Designing a minibinder against a DUF7153 domain from Arthropoda

The target is a DUF7153 domain-containing protein from Arthropoda; the chain used here may be one domain of a longer protein.

Target sequence: MCNGAGYEEVASIIKPSLDDPIPNRTGYIISAFRVFPGEDREKLEKNWLTWTGARQVYASLPRHLGLRRLTFHKKLFPDGGITYVLMCECSALVQHVTEALVFVDHLRARCCGYTALYRPVDVF

The site combines a strand running from Y114 to V123, neighboring strands that carry Y28, I30, K75, V85 and M87, and a helix from V94 to R108. It is largely apolar around I30, V85 and Y118, with charges at its edges: R34, K75, R108 and R119 are positive, D105 and D122 negative.

The starting design is a 91-residue minibinder. Its strand 4 pairs with the target's Y114–V123 strand through backbone hydrogen bonds, and its helix 1 covers the apolar patch.

Starting sequence: EIERLEFDFTVKFKDKNGKDRVADVHVTVGIVRYDPDGSHLPRPLRVYKLDFTYEDPDGNEKRARVEALVTDDVTLLDAVEAAILLILLNQ

This is the structural model for those sequences.
């Protein structure tokens, strides 16, 4: 059983300061990308902006959704496989879910990832 | 109609201070499926309503609820893993 490999942050475009609280209406667009053993991982990690859709998010996500974090993560598996994750944190996403869903459709038309929209309801 | 599933994970992660942590997470999942109607407005195909119970770094039991709004073939397990990532990285 392999449960020891967590996601590691590899790169970022934008991150909030550690002392900035997360706004109440924050939501997330998260894309997962599965990569087989034998792919050139160094090239993929170096060029992540182009193939993940991160550049499109940074350039084209409507500004009123409030992009505040755009980070790239990886998780290694024992068989040599890897999953990459692009995480987009948006401070006003919950207020604009329909527009966010339209943007998610546009991302999926151009990228090979599995993308969904995530909204935290609460943490106790 | 909502389907209900339950399962447990053990996850390893680094908190925002870079410290290695381990969390045992219990997940209850409700699934809401959307059928197209006459509205034609953008809407998800499914909503996974994810209810997590876990222990924070101080040993306190916490509950987090996350909705995954899915418009494609994102699997339940992929959605659960992504939601765990966002919860644990934001602790």
């Amino acid at each position: 059983m392999c449960n020891g490999a967590g996601y590691e942050e590899v790169a970022s475009i934008i991150k909030p300061s550690l002392d900035d609280p997360i706004p109440n209406r924050t939501g997330y667009i998260i894309s997962a990308f599965r990569v087989f053993p034998g792919e050139d991982r160094e090239k993929l990690e170096k060029n992540w902006l182009t193939w993940t859709g991160a550049r499109q998010v940074y350039a084209s996500l409507p500004r009123h959704l409030g992009l505040r974090r755009l980070t790239f993560h990886k998780k290694l598996f024992p068989d040599g496989g890897i999953t990459y994750v692009l995480m987009c944190e948006c401070s006003a996403l919950v207020q604009h879910v329909t527009e966010a869903l339209v943007f998610v459709d546009h991302l999926r038309a151009r990228c090979c990832g599995y993308t969904a929209l995530y909204r935290p309801v609460d943490v106790f | 109609e909502i389907e209900r599933l339950e399962f447990d994970f053990t996850v390893k992660f680094k908190d925002k201070n870079g410290k290695d942590r381990v969390a045992d997470v219990h997940v209850t999942v409700g699934i809401v499926r959307y059928d197209p109607d006459g509205s034609h407005l953008p809407r998800p195909l499914r909503v996974y309503k994810l209810d997590f119970t876990y222990e924070d770094p101080d040993g306190n039991e916490k509950r987090a609820r996350v909705e995954a709004l899915v418009t494609d073939d994102v699997t339940l397990l992929d959605a659960v893993e992504a939601a765990i990532l966002l919860i644990l990285l934001n602790q």

All structures here are models, and every effect on binding is a computed estimate that no experiment has tested. Each variant is compared with the baseline, the best design so far.

1. This variant combines R63Y, on strand 4, with A83W, on helix 1. R63 pairs backbone to backbone with target F124 and lies against it; A83 sits against target Y118. The result is a large predicted loss. Y63 keeps both contacts with F124, and W83 reaches target Y28 as well as Y118, but the binder shifts and E81 loses its contacts with target Y7. The bulk of tryptophan may force that shift. The baseline stays.

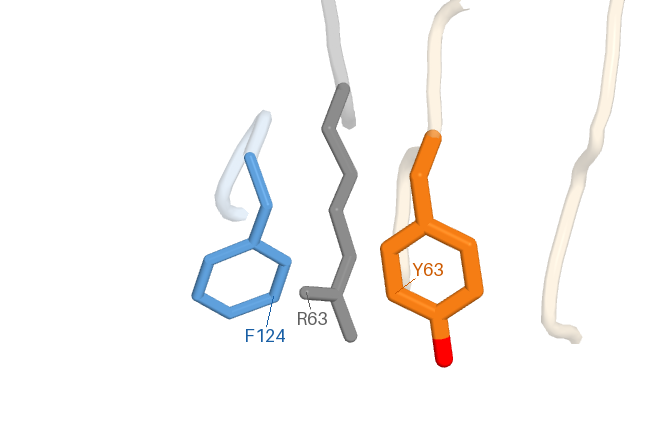
Close-up of R63Y, with the old side chain gray, the new one orange and the target's F124 blue. Each close-up shows one of several predicted models, with close polar atoms joined by dashes; only those that persist from model to model count as bonds in the text.

2. Two strand 4 replacements come together, E67S and L69R. E67 forms a salt bridge with target R119, while L69 rests against target L117 and R119; both also pair through their backbones. The variant is a far poorer predicted binder, and the baseline is kept. The backbone bonds survive, but S67 has no salt bridge and R69 leans on target L101 instead. A likely reason is charge: an acid facing R119 is gone, and a second positive group arrives nearby.

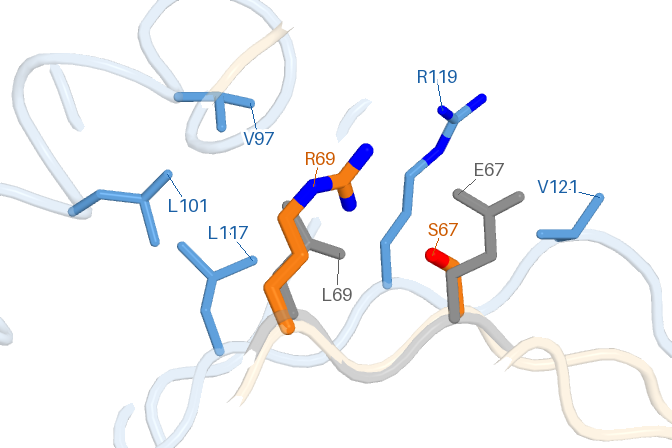
Close-up of E67S and L69R, with the target's V97, L101, L117, R119 and V121.

3. The replacements are P44W, in a loop, and N90L, near the end of helix 1. P44 has no steady contact with the target; N90 hydrogen-bonds to target Y28. Together they are expected to hurt binding badly, so neither is carried forward. W44 still touches nothing steadily, while L90 lies against target Y28 and V123. E81 loses its contacts with target Y7, but the contacts do not account for so large a drop.

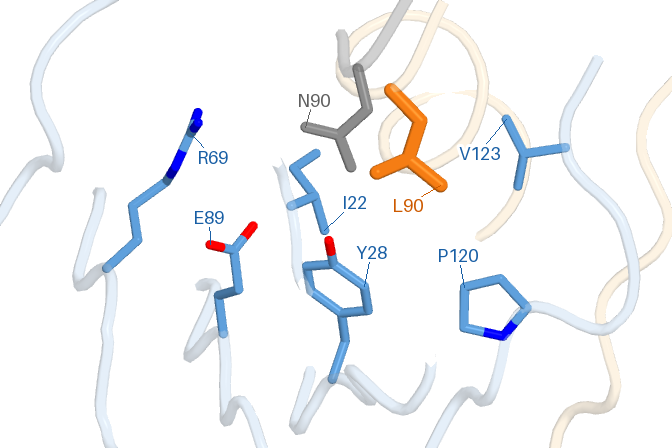
Close-up of N90L, with the target's I22, Y28, R69, E89, P120 and V123.

4. Y54E, on strand 3, is tried with A68R, on strand 4. Y54 only grazes target V123, and A68 sits against target Y118. The pair is predicted to weaken binding, and the baseline holds. E54 has no steady contact. R68 touches target A116 and hydrogen-bonds to Y118, yet the binder shifts and E81 again loses target Y7. A long, charged side chain probably fits poorly where a small apolar one sat.

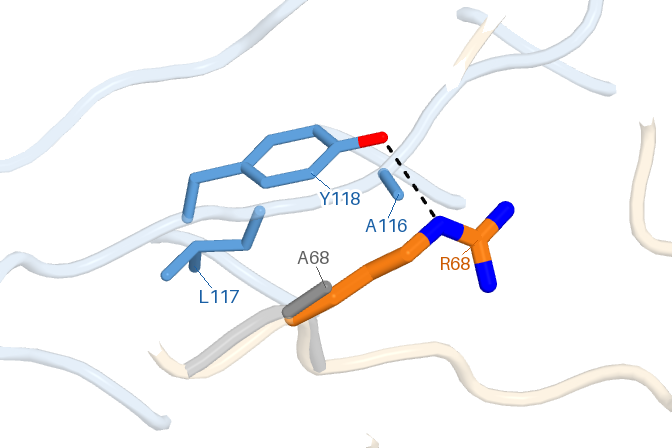
Close-up of A68R, with the target's A116, L117 and Y118.

5. Both replacements, A82F and L85F, are on helix 1. A82 touches target I30 and Y118; L85 covers target Y7, V85 and M87. No clear predicted change follows, and the baseline remains. F82 spreads onto target A32, I82 and V85, and F85 adds I30 and H73, while binder T71 loses its hydrogen bond to target R108. The extra aromatic contact may be offset by losses elsewhere.

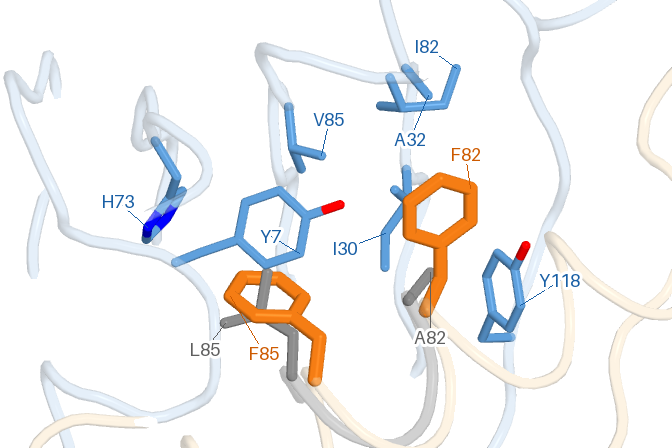
Close-up of A82F and L85F, with the target's Y7, I30, A32, H73, I82, V85 and Y118.

6. R63W, on strand 4, is paired with E81D, on helix 1. R63 meets target F124 through its backbone and side chain; E81 hydrogen-bonds to target Y7 and forms a salt bridge with K75. Predicted binding is about level with the baseline, which stays. W63 adds contact with target D122, but neighboring R65 loses its salt bridge there. D81 keeps the one to K75, as expected of a side chain with the same charge.

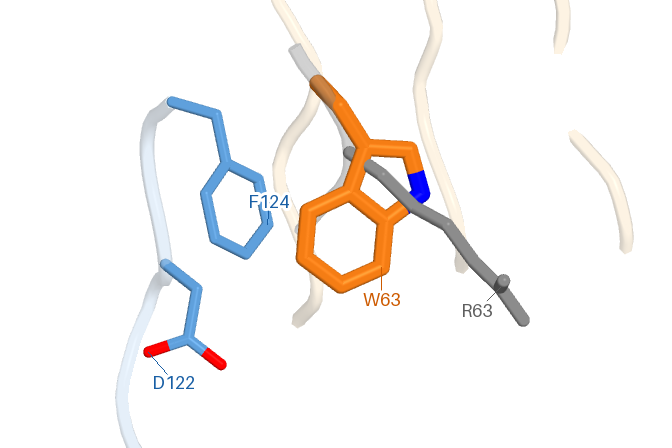
Close-up of R63W, with the target's D122 and F124.

7. Here T10I, on strand 1, joins L86E, on helix 1. T10 has no steady contact, whereas L86 is buried against target Y28, I30 and Y118. The outcome is a predicted loss, and the baseline is retained. I10 gains a backbone pairing with target G4, but E86 touches only Y28. A charged side chain is likely a poor match for this apolar surface.

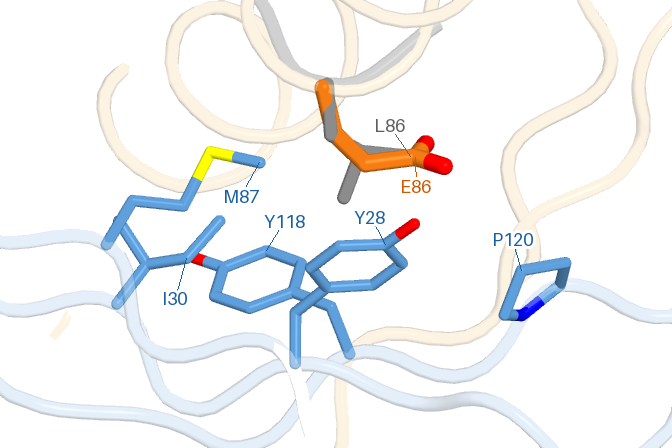
Close-up of L86E, with the target's Y28, I30, M87, Y118 and P120.

8. The edits are K12D, on strand 1, and L69Q, on strand 4. K12 makes passing contact with target N3, G4 and G6; L69 pairs with the backbone of target L117 and covers L117 and R119. The variant is predicted to bind about as well as the baseline, which is not replaced. D12 touches nothing steadily. Q69 loses the side-chain contacts but keeps the backbone pairing. Being neutral, glutamine may be easier to accommodate beside R119 than arginine.

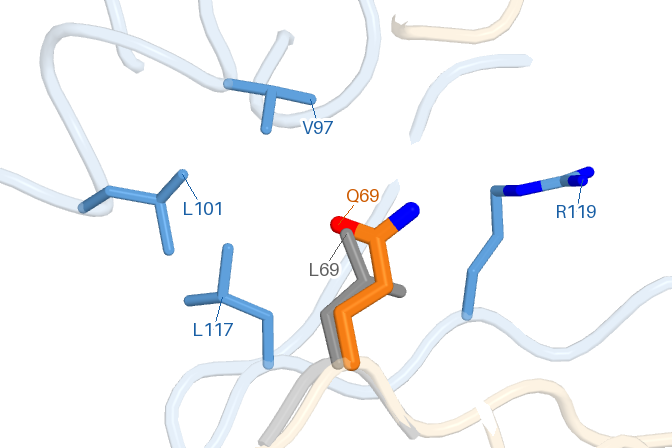
Close-up of L69Q, with the target's V97, L101, L117 and R119.

9. R63T, on strand 4, comes with L85A, on helix 1. R63 contacts target F124, and L85 contacts target Y7, V85 and M87. Little changes in the prediction, and the baseline stands. T63 has no steady contact and A85 reaches only Y7, as its smaller size would suggest. New contacts from the binder's strand 1 to target C2 and G4 may compensate.

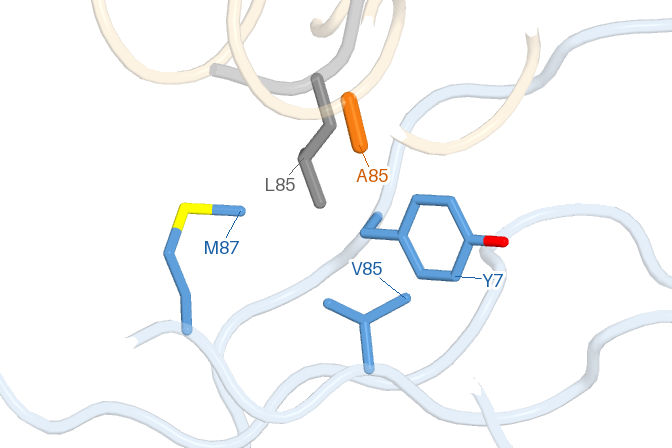
Close-up of L85A, with the target's Y7, V85 and M87.

10. T71E, in the loop before helix 1, is combined with N90Y, on the helix. Binder T71 hydrogen-bonds to target R108, and N90 to target Y28. The prediction is essentially unchanged, so the baseline is too. E71 forms a salt bridge with target R108 but lies close to D105, whose like charge may cancel the benefit. Y90 spreads over target Y28, R69 and M87 and hydrogen-bonds to the target's own T71.

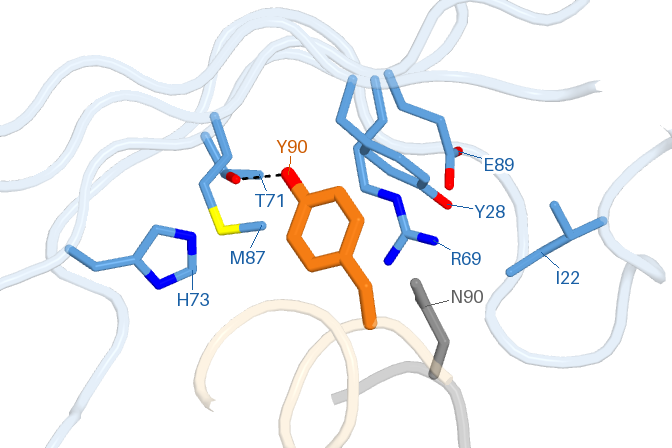
Close-up of N90Y, with the target's I22, Y28, R69, T71, H73, M87 and E89.

11. This variant carries R65Y, on strand 4, and N90S, on helix 1. R65 pairs with the backbone of target V121 and D122 and forms a salt bridge with D122; N90 hydrogen-bonds to target Y28. It is a poorer predicted binder, and the baseline is kept. Y65 only skims target R119 and P120, and S90 has no steady contact. Tyrosine carries no charge to pair with D122, a probable part of the loss.

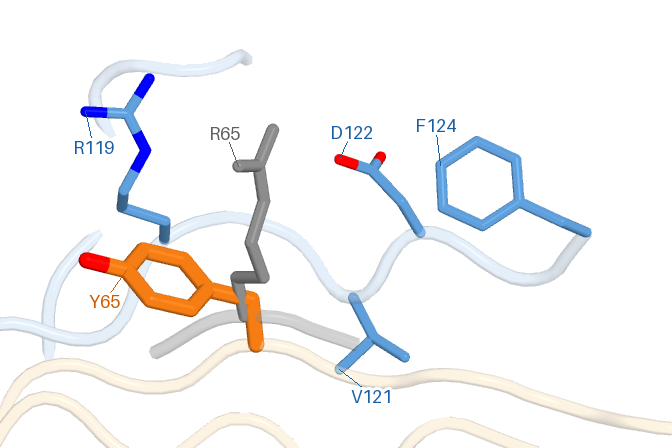
Close-up of R65Y, with the target's R119, V121, D122 and F124.

12. V74M, in the loop before helix 1, is made with L85F, on the helix. V74 sits against target Y114, and L85 against target Y7, V85 and M87. Predicted binding barely moves, and the baseline stays. M74 extends to target T115 and A116, F85 adds H73, and binder D72 hydrogen-bonds to the backbone of T115. A82 loses target I30; why the added contacts bring no gain is unclear.

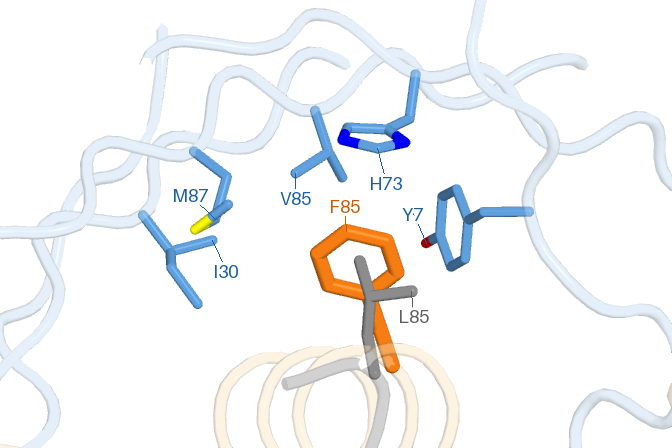
Close-up of L85F, with the target's Y7, I30, H73, V85 and M87.

13. F13Y, on strand 1, is tried with A82L, on helix 1. F13 has no steady contact; A82 touches target I30 and Y118. The pair gives a predicted gain, and both replacements enter the baseline. Y13 still touches nothing steadily. L82 reaches target I82 and V85 as well, and the binder shifts so that K14 pairs with the backbone of target A5. More apolar surface on an apolar patch is a plausible cause, though F82 brought no clear gain alongside L85F.

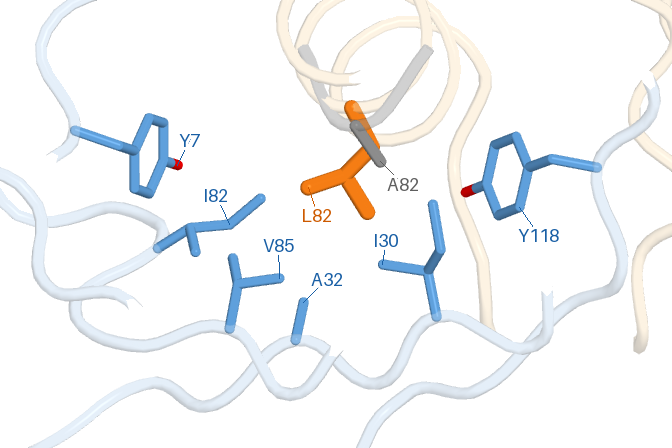
Close-up of A82L, with the target's Y7, I30, A32, I82, V85 and Y118.

14. V74M and N90L are now made together on the new baseline. V74 lies against target Y114 and A116; N90 touches target I22 and hydrogen-bonds to Y28. This is a better predicted binder, and both edits are carried forward. M74 adds target T115, L90 settles against P120 and V123, and binder T71 bonds to the backbone of T115. Longer apolar side chains may suit both spots, but the two effects cannot be separated.

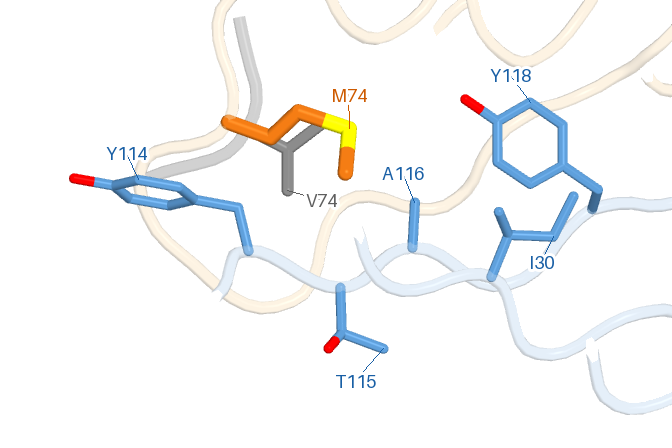
Close-up of V74M, with the target's I30, Y114, T115, A116 and Y118.

15. The replacements are L41P, in a loop, and D78I, on helix 1. L41 brushes target V97 and T98; D78 forms a salt bridge with target R34 and touches I82. The model shows no clear change, and the baseline remains. P41 has no steady contact. I78 touches target I82 and Y114 but cannot pair with R34, so apolar contact may simply replace a charge pair.

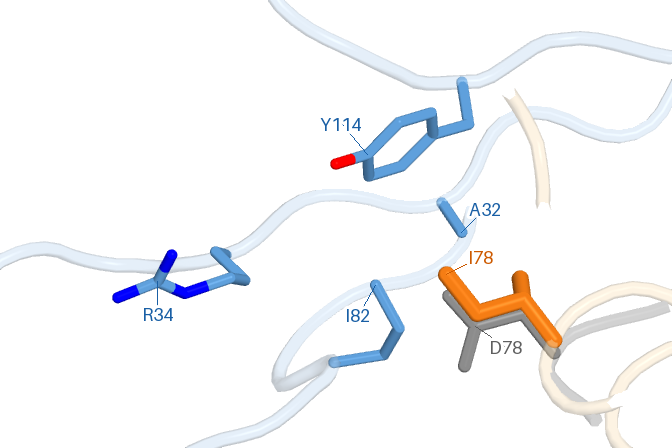
Close-up of D78I, with the target's A32, R34, I82 and Y114.

16. I2R, near the start of the chain, is paired with L85F, on helix 1. I2 has no steady contact; L85 covers target A5, Y7, V85 and M87. Binding is predicted to strengthen, and both edits join the baseline. R2 still touches nothing steadily. F85 reaches target G4 and H73, and binder D35 hydrogen-bonds to the backbone of V97 and T98. The larger aromatic ring may help, although L85F brought no clear gain in two earlier pairs.

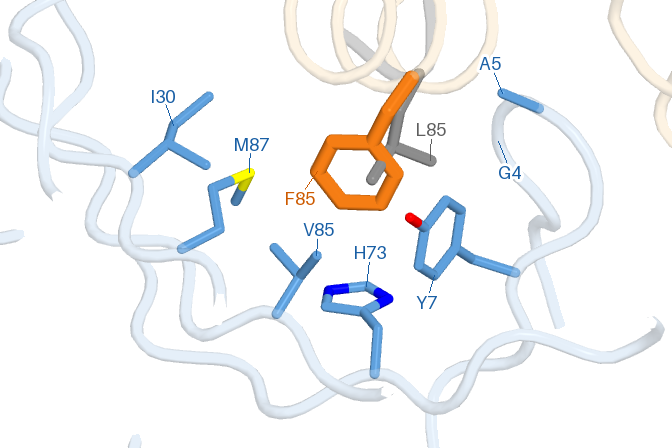
Close-up of L85F, with the target's G4, A5, Y7, I30, H73, V85 and M87.

17. Two loop residues change, by L41Q and M74A. L41 rests against target V97 and T98, and M74 against Y114, T115 and A116. A large predicted loss results, and the baseline is unchanged. Q41 has no steady contact, A74 keeps only Y114, and D35 loses its hydrogen bonds to V97 and T98. Less apolar surface at both positions is a likely contributor.

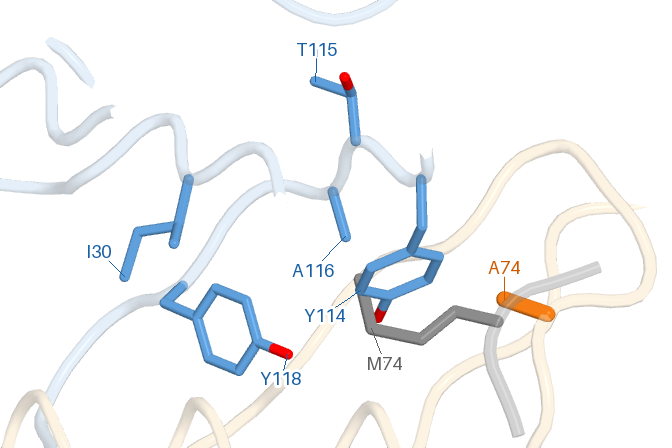
Close-up of M74A, with the target's I30, Y114, T115, A116 and Y118.

18. A68G, on strand 4, is combined with E81Q, on helix 1. A68 sits against target Y118; E81 hydrogen-bonds to target Y7, forms a salt bridge with K75 and touches I82. Predicted binding falls sharply, and the baseline stays. G68 only brushes target L117 and Y118, and Q81 has no steady contact. Glutamine has no charge to pair with K75, which may explain part of the loss.

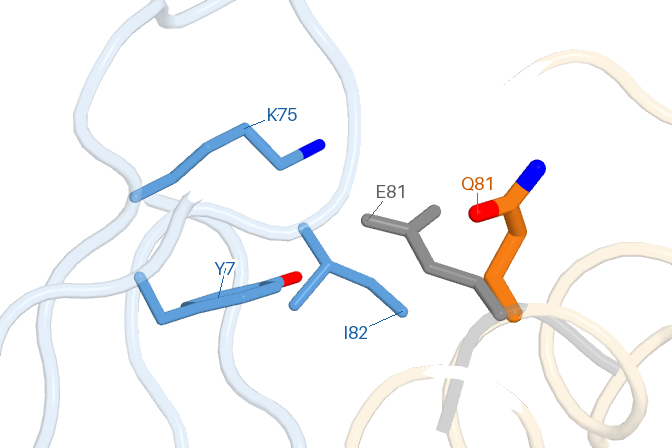
Close-up of E81Q, with the target's Y7, K75 and I82.

The overall best is therefore the baseline set by variant 16. It carries I2R, F13Y, V74M, A82L, L85F and N90L, and is a far better predicted binder than the starting design.

Final sequence: ERERLEFDFTVKYKDKNGKDRVADVHVTVGIVRYDPDGSHLPRPLRVYKLDFTYEDPDGNEKRARVEALVTDDMTLLDAVELAIFLILLLQ

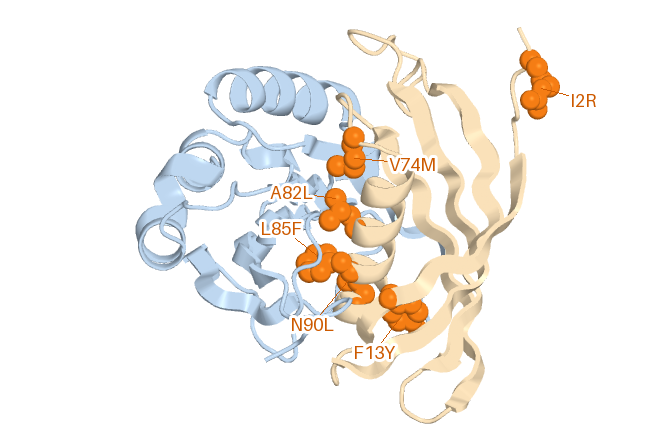
The whole final complex, target pale blue and binder pale orange, with the side chains that differ from the start as orange spheres.

What this target wants from a binder

The predictions favor an apolar helix 1 over the target's patch. L82, F85, L86 and L90 cover I30, V85, M87, Y118 and V123 between them. Leucine at 82 and 90 and phenylalanine at 85 appear in gaining pairs, but also, or in the case of 82 a phenylalanine does, in pairs without gain, so their value seems to depend on context. Position 86 should stay apolar; glutamate there came with a loss.

Charges belong at the rim, opposite their partners: R65 facing D122, E67 facing R119, and an acid at 81 facing K75. Aspartate at 81 was tolerated; glutamine came with a large loss. D78 pairs with R34, but isoleucine there cost nothing clear.

On strand 4, backbone pairing with the target does much of the work. Position 68 seems to want a small alanine, since both arginine and glycine came with losses. Position 69 accepts leucine or glutamine, but arginine beside R119 looks risky. Position 63 is more forgiving: tryptophan and threonine there brought no clear change.

In the loops, the predictions favor methionine at 74 against Y114 to A116, and D35 and L41 near V97 and T98. Proline at 41 was tolerated, so that preference is weaker. Avoid losing charge pairs at the rim, placing charge on the apolar patch, and crowding the helix with tryptophan at 83. Most edits were tested in pairs, so these remain leads to test one at a time.